Q: A cysteine sits on a helix among arginines at this site. What protein is it part of?

A: The target is a winged helix-turn-helix domain-containing protein from Paraburkholderia. All structures here, and every gain, loss or tie in binding, are computed rather than measured.

Q: The target sequence is: MRATRTQLAGYDSMTGAKRCTQKQMILNLFYSPHMTLTRQEIADRTNLRLSSVCGRVRELIDGEALKVRGTQKCAATGVHNETLGLPAEVAA

The starting design, an 87-residue minibinder, is: SLEDLKEFKDFAKEIETNPEGIDMLDEEIEDVKEEMSPENAKKLKKIAKKYKKKIKNGTFTEKDAKKAAKEATKVMEEVIKEAKAAQ

A model of the two together, with the target as the first chain:
């Protein structure tokens, strides 16, 4: 298993191993290049705490493993949340 | 731990673009309240109550999401500063 290309330090600790596992759980949800999920949808599907999802998603975006792809209106709040998906292209 | 406080701060910052986080503020605060002064925990709970009321009343806007994120982040900056000083 390999982390993002430059950030290996967190994998040497209990906290780093936990974060790596959480990142993998999140990435496993994105089985298609056009699929998108909000952070709350990710939390619901992984049973991770929303704050942990937010932190892991930021790390995944910084490492270019996920990208903000658009927004989605939440009926409960009446406002939009970001949607996340795999980076656009890989096909070629 | 200081790591948990930093995760909460980051979550608070992202409310600006992910306002669904406001509905989870109370639960997230309960996870970290023992790592901050009672005064700062109370500030966070007041912020949560304020913006949940706007959601309930149908008056919540995207500007409110920005304000909520800014207010909660500011409290967490103080919390983290105090936690570092206590080490």
């Amino acid at each position: 298993m390999r982390a993002t290309r430059t950030q290996l330090a967190g994998y040497d600790s209990m906290t780093g191993a936990k974060r790596c596992t959480q990142k993998q759980m999140i990435l496993n949800l994105f089985y298609s290049p056009h699929m998108t999920l909000t952070r709350q949808e990710i939390a619901d599907r992984t049973n991770l705490r929303l704050s942990s999802v937010c932190g892991r998603v930021r790390e995944l975006i910084d490492g270019e493993a996920l990208k903000v792809r658009g927004t989605q209106k939440c009926a409960a709040t009446g406002v939009h949340n970001e949607t996340l998906g795999l980076p656009a292209e890989v096909a070629a | 731990s200081l790591e948990d406080l930093k995760e909460f701060k980051d979550f608070a910052k992202e409310i600006e673009t992910n306002p669904e986080g406001i509905d989870m503020l109370d639960e997230e605060i309960e996870d970290v309240k023992e790592e901050m002064s009672p005064e700062n925990a109370k500030k966070l709970k007041k912020i949560a109550k304020k913006y949940k009321k706007k959601i309930k009343n149908g008056t919540f806007t995207e500007k409110d999401a920005k304000k909520a994120a800014k207010e909660a982040t500011k409290v967490m900056e103080e919390v983290i500063k105090e936690a570092k000083a206590a080490q």

The binder's Glu28, in helix 2, rests against the target's Arg49 and Ser51 and hydrogen-bonds to that serine's side chain and backbone. Does a mutant with tryptophan in place of Glu28 bind less well than the start?

A: Yes, it is predicted to bind far less well. No reliable bound arrangement emerges, but a bulky indole probably cannot stand in for a carboxylate that accepts hydrogen bonds.

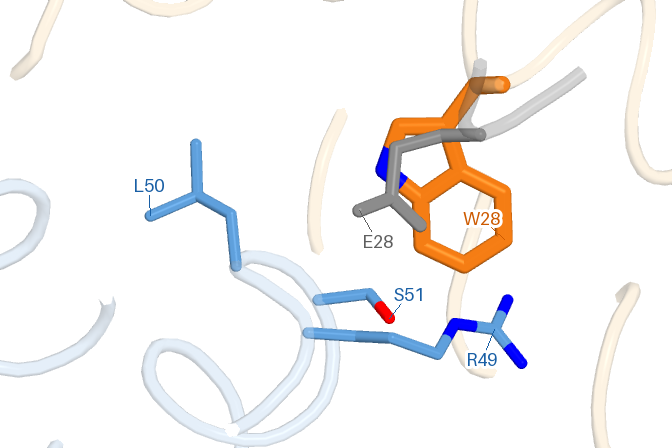
Tryptophan in place of Glu28, with the old side chain gray, the new one orange and the target's Arg49, Leu50 and Ser51 blue. The close-ups each come from a single predicted structure, whose polar contacts are dashed; only those that persist from model to model count as bonds in the text.

Q: Asp31, also in binder helix 2, lies against the target's Arg49 and forms a salt bridge with it. With histidine in its place, is binding more or less avid?

A: More avid, the prediction suggests, making this the best design so far. His31 loses the salt bridge but stays against Arg49, and its ring may offer the arginine a broader surface.

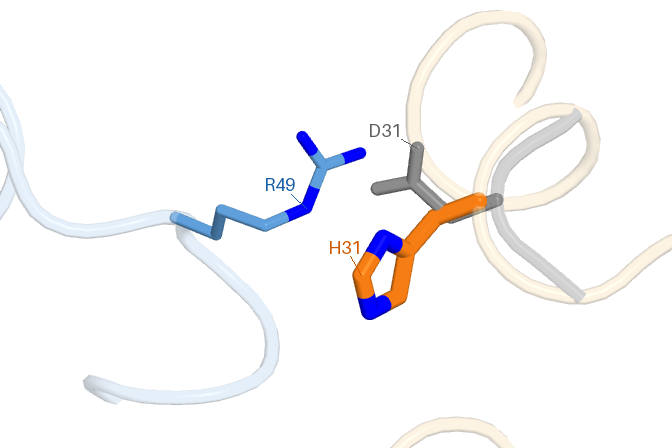
Histidine in place of Asp31, beside the target's Arg49.

Q: The binder's loop residue Asn18 touches the target's Arg39 and hydrogen-bonds to it and to the backbone of Glu82. Does glutamine there make a better or a worse binder?

A: A far worse one, as modelled, with no trustworthy placement on the target. The amide is the same, so the extra methylene may be too much for this short loop to accommodate.

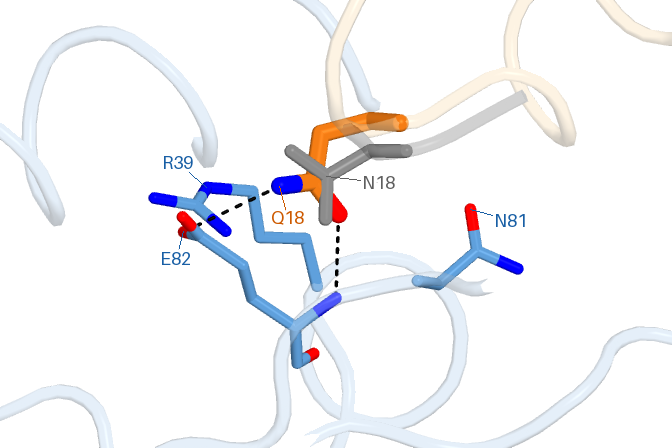
Glutamine in place of Asn18, with the target's Arg39, Asn81 and Glu82.

Q: Asp23, in binder helix 2, makes no lasting contact with the target. Is leucine in its place positive, negative or null for affinity?

A: Positive, by prediction, and Leu23 joins His31 in the best design so far. It settles against the target's Thr77, probably adding useful nonpolar contact. The gain comes even though the binder's Asn18 loses both those hydrogen bonds and its Glu20 loses one to the backbone of the target's Gln40.

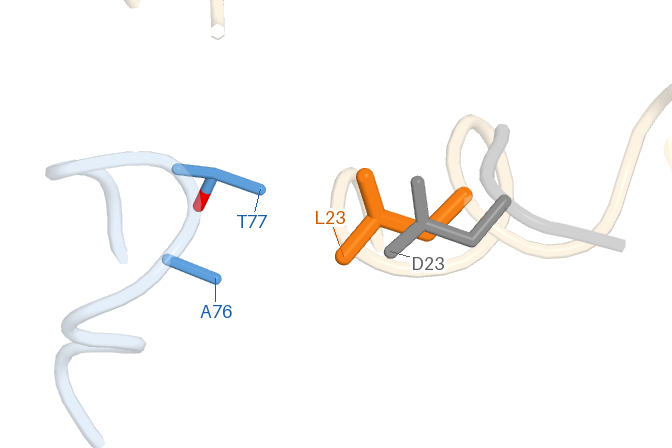
Leucine in place of Asp23, near the target's Ala76 and Thr77.

Q: The binder's Glu28 now forms a salt bridge with the target's Arg49 and hydrogen-bonds to Ser51 and the backbone of Leu50 and Ser51. Does a lysine mutant here bind less well than the best design so far?

A: Yes, far less well in the prediction, which yields no dependable complex. Lysine, like tryptophan, cannot accept those hydrogen bonds, and it would also bring positive charge toward an arginine.

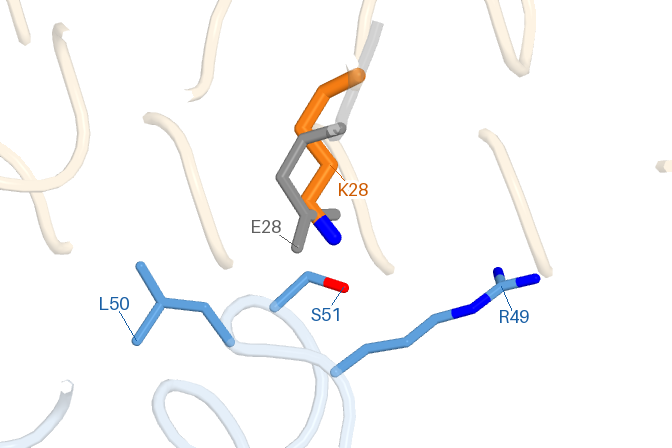
Lysine in place of Glu28, with the target's Arg49, Leu50 and Ser51.

Q: Pro19 begins binder helix 2 and nestles against the target's Val79, His80 and Asn81. Does histidine in its place make binding more or less avid?

A: Much less avid, as computed. His19 still touches Val79 and His80 and gains backbone hydrogen bonds with His80 and Asn81, but contacts elsewhere disappear, including the bond from the binder's Glu20 to the target's Thr38. Proline's compact, rigid ring may position its neighbours.

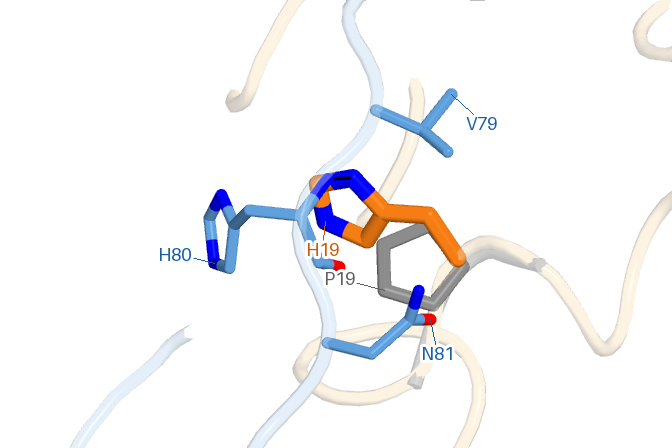
Histidine in place of Pro19, with the target's Val79, His80 and Asn81.

Q: The binder's His31 leans on the target's Arg49. Does returning it to aspartate give a better or a worse binder?

A: A worse one is predicted, although the salt bridge returns. This agrees with the earlier comparison and suggests that charge pairing alone does not decide this position.

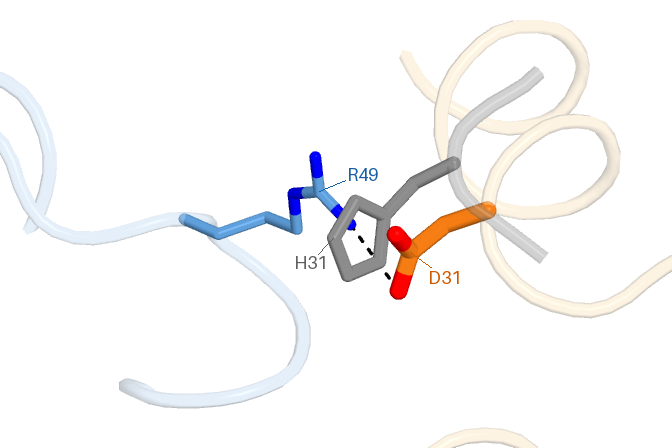
Aspartate in place of His31, beside the target's Arg49.

Q: How does tyrosine in place of Pro19 rate for affinity, given the proline's fit against the target's Val79, His80 and Asn81?

A: Strongly negative, by prediction. No binding geometry can be trusted, so the reason is uncertain, but a second large ring faring badly suggests a need for proline's size or backbone constraint.

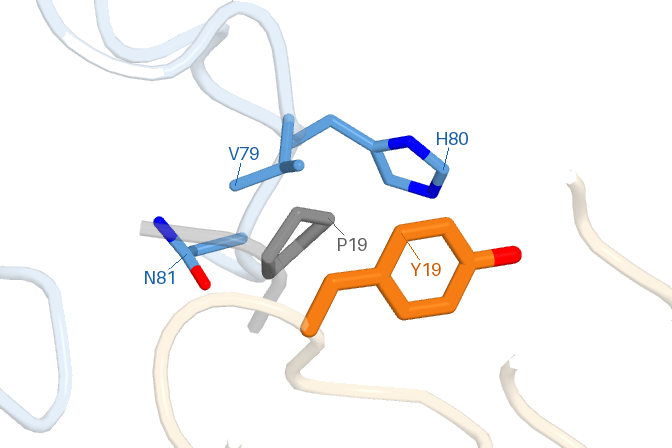
Tyrosine in place of Pro19, with the target's Val79, His80 and Asn81.

Q: Phe11, in binder helix 1, covers the target's Leu50, Ser51 and Cys54. Does the mutant with isoleucine there bind less well?

A: Yes, modelled binding is far weaker. Ile11 reaches only Ser51, and the binder's Glu7 loses its hold on the target's Ser51 and Ser52. Being hydrophobic seems insufficient without the reach of the aromatic ring.

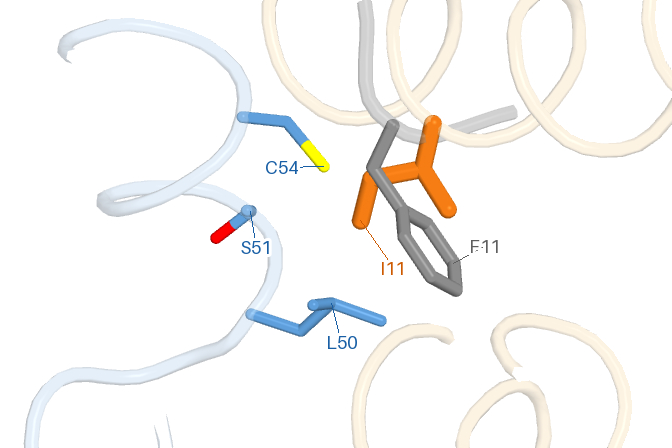
Isoleucine in place of Phe11, with the target's Leu50, Ser51 and Cys54.

Q: Glu14, in binder helix 1, forms salt bridges with the target's Arg39 and Arg58 and touches Cys54. With aspartate in its place, is binding more or less avid?

A: Far more avid, the prediction indicates, so Asp14 is carried forward with Leu23 and His31. It keeps all those contacts and also lies against Arg39, while the binder's Asp10 and Lys13 come to rest on the target's Cys54 and Arg58, respectively. A snugger fit of helix 1 may explain the gain.

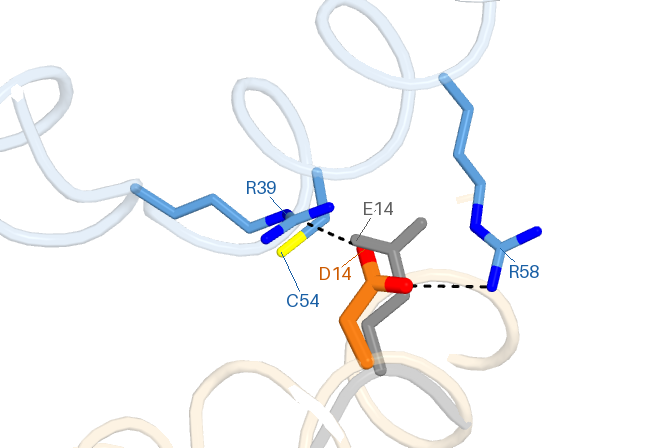
Aspartate in place of Glu14, with the target's Arg39, Cys54 and Arg58.

Q: Thr17 ends binder helix 1, touching the target's Glu82 and sharing a backbone-to-backbone hydrogen bond with it. Is the binder better or worse with histidine there?

A: Neither; predicted binding stays comparable, and threonine remains. His17 keeps both contacts and adds a hydrogen bond to Glu82, while the binder's Leu23 leaves the target's Thr77. The backbone bond, which either residue can supply, may be what matters.

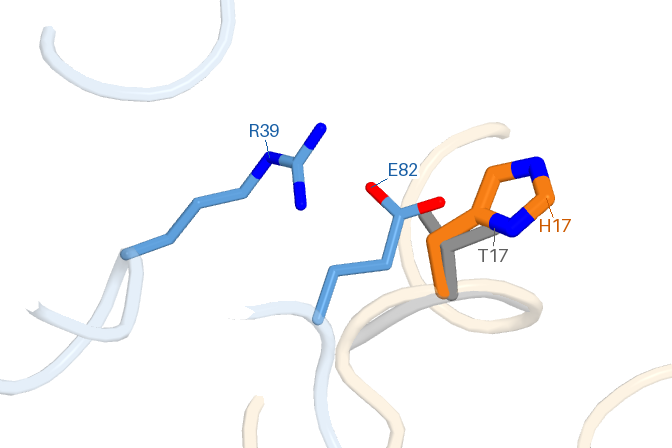
Histidine in place of Thr17, near the target's Arg39 and Glu82.

Q: The binder's His31 now hydrogen-bonds to the target's Arg49 as well as touching it. Is glutamate in its place positive, negative or null?

A: Most likely null for computed affinity, so histidine stays. Glu31 lies along Arg49 and forms a salt bridge. Since aspartate has the same charge yet trails histidine, the longer reach of glutamate and histidine may be what helps.

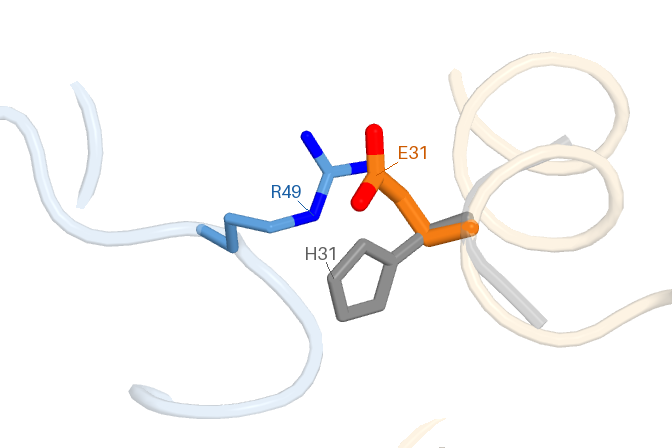
Glutamate in place of His31, beside the target's Arg49.

Q: Glu62, in binder helix 4, touches the target's Val79 and hydrogen-bonds to the side chain and backbone of His80. Does the mutant with lysine there bind less well?

A: No, it is expected to bind about as well, though it is not kept. Lys62 has no persistent contact with the target, which suggests that the glutamate's bonds are dispensable.

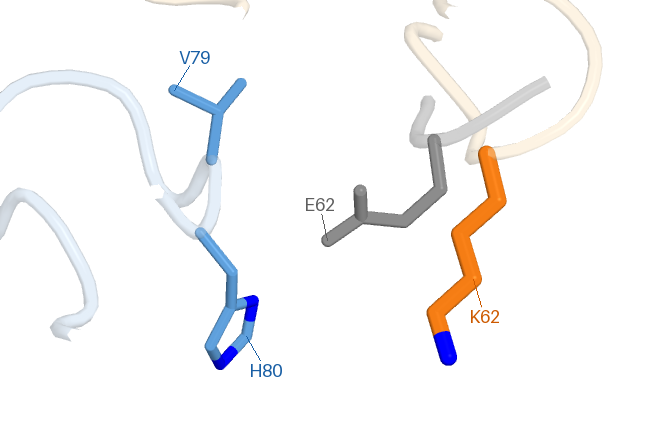
Lysine in place of Glu62, near the target's Val79 and His80.

Q: The binder's Asp14 sits against the target's Arg39 and Cys54, with salt bridges to Arg39 and Arg58. After replacement with glutamine, is binding more or less avid?

A: Apparently neither; modelled binding looks unchanged, and aspartate stays. Gln14 gives up the salt bridges but still sits against Arg39 and Cys54, hydrogen-bonding to the arginine and the cysteine's backbone. It is neutral and as long as glutamate, so neither charge nor shortness alone explains aspartate's advantage over glutamate.

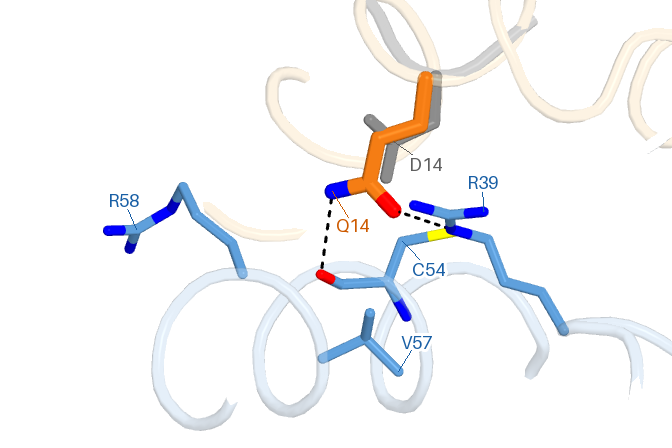
Glutamine in place of Asp14, with the target's Arg39, Cys54, Val57 and Arg58.

Q: Glu7, in binder helix 1, touches the target's Ser51 and Ser52, hydrogen-bonds to Ser52 and forms a salt bridge with Arg56. Does histidine there make a better or a worse binder?

A: A worse one, as predicted. His7 touches Ser51 and hydrogen-bonds to Arg56, but that probably fails to repay the lost salt bridge and Ser52 contacts.

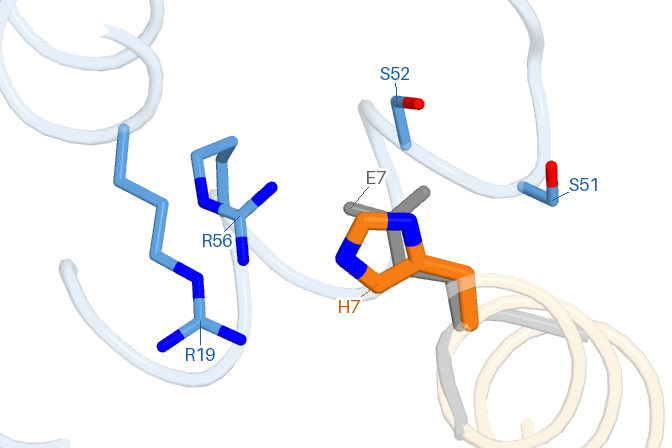
Histidine in place of Glu7, with the target's Arg19, Ser51, Ser52 and Arg56.

Q: How does threonine in place of Asp14 rate, where the aspartate engages the target's Arg39, Cys54 and Arg58?

A: Negative for predicted affinity. Thr14 keeps only Cys54 and engages neither arginine. Close packing against Arg39 may be the key, since aspartate and glutamine have it while glutamate and threonine do not.

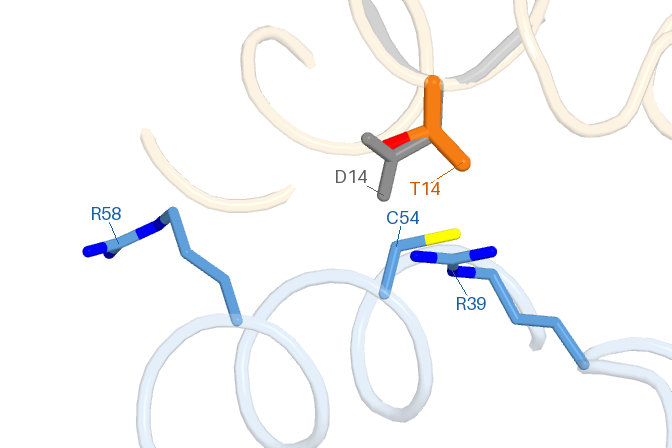
Threonine in place of Asp14, with the target's Arg39, Cys54 and Arg58.

Q: With methionine in place of Glu62, which meets the target's Val79 and bonds to His80, does the mutant bind less well?

A: No, about as well, by computation, and glutamate remains. Met62 keeps the Val79 contact without the His80 hydrogen bonds, again implying that they contribute little.

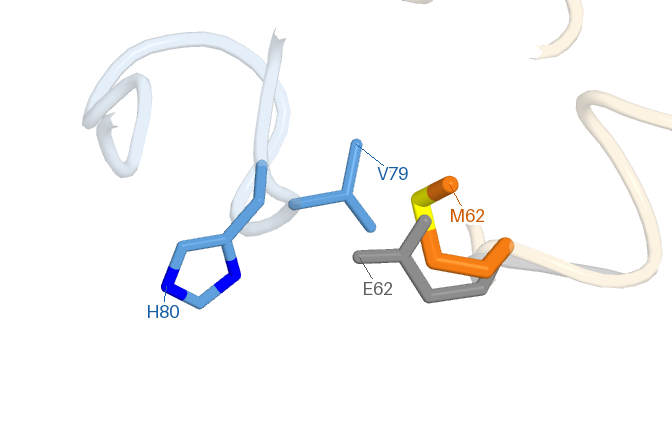
Methionine in place of Glu62, near the target's Val79 and His80.

Q: The binder's Glu7 holds the target's Ser51, Ser52 and Arg56. With leucine in its place, is binding more or less avid?

A: Less avid, it seems from the prediction. Leu7 only grazes the target's Ser51, Ser52, Gly55 and Arg56. Together with the histidine mutant, this suggests that the polar, positively charged patch prefers a carboxylate.

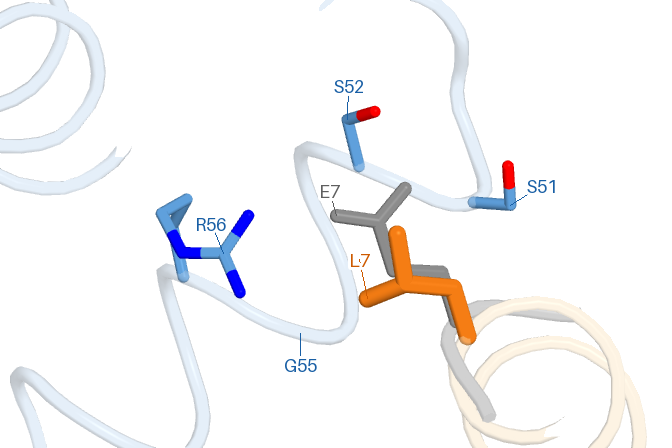
Leucine in place of Glu7, with the target's Ser51, Ser52, Gly55 and Arg56.

Q: Which design comes out best overall?

A: The one with aspartate in place of Glu14, leucine in place of Asp23 and histidine in place of Asp31. It is predicted to bind far better than the start, with a confidently modelled interface.

Its sequence is: SLEDLKEFKDFAKDIETNPEGILMLDEEIEHVKEEMSPENAKKLKKIAKKYKKKIKNGTFTEKDAKKAAKEATKVMEEVIKEAKAAQ

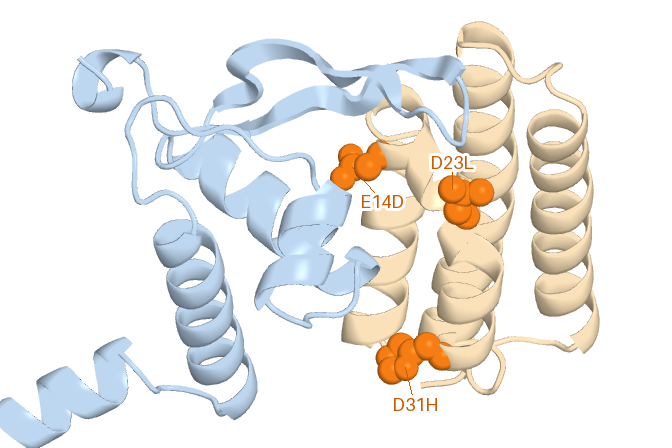
The whole final complex, with the target pale blue, the binder pale orange and the side chains that differ from the start as orange spheres.

Q: What does this target want from a binder?

A: The predictions favor glutamates at binder positions 7 and 28, where they can hydrogen-bond around the target's Ser51 and Ser52 with arginines nearby, and phenylalanine at 11 to span the target's Leu50, Ser51 and Cys54. Binder position 14 does best with aspartate or glutamine, fitted against the target's Arg39 and Cys54. The binder's Asn18 and Pro19 are best left intact where they meet the target around Asn81.

They also favor leucine over aspartate at binder position 23, facing the target's Thr77, and histidine or glutamate over aspartate at 31, facing the target's Arg49. Binder positions 17 and 62 tolerate the replacements tried.

In the binder, the predictions argue against larger residues at 18 and 19, losing the carboxylate at 7 or 28, isoleucine at 11, and threonine or glutamate at 14. Although the site is rich in arginine, a salt bridge alone does not ensure better predicted binding; the side chain's fit seems to matter as well.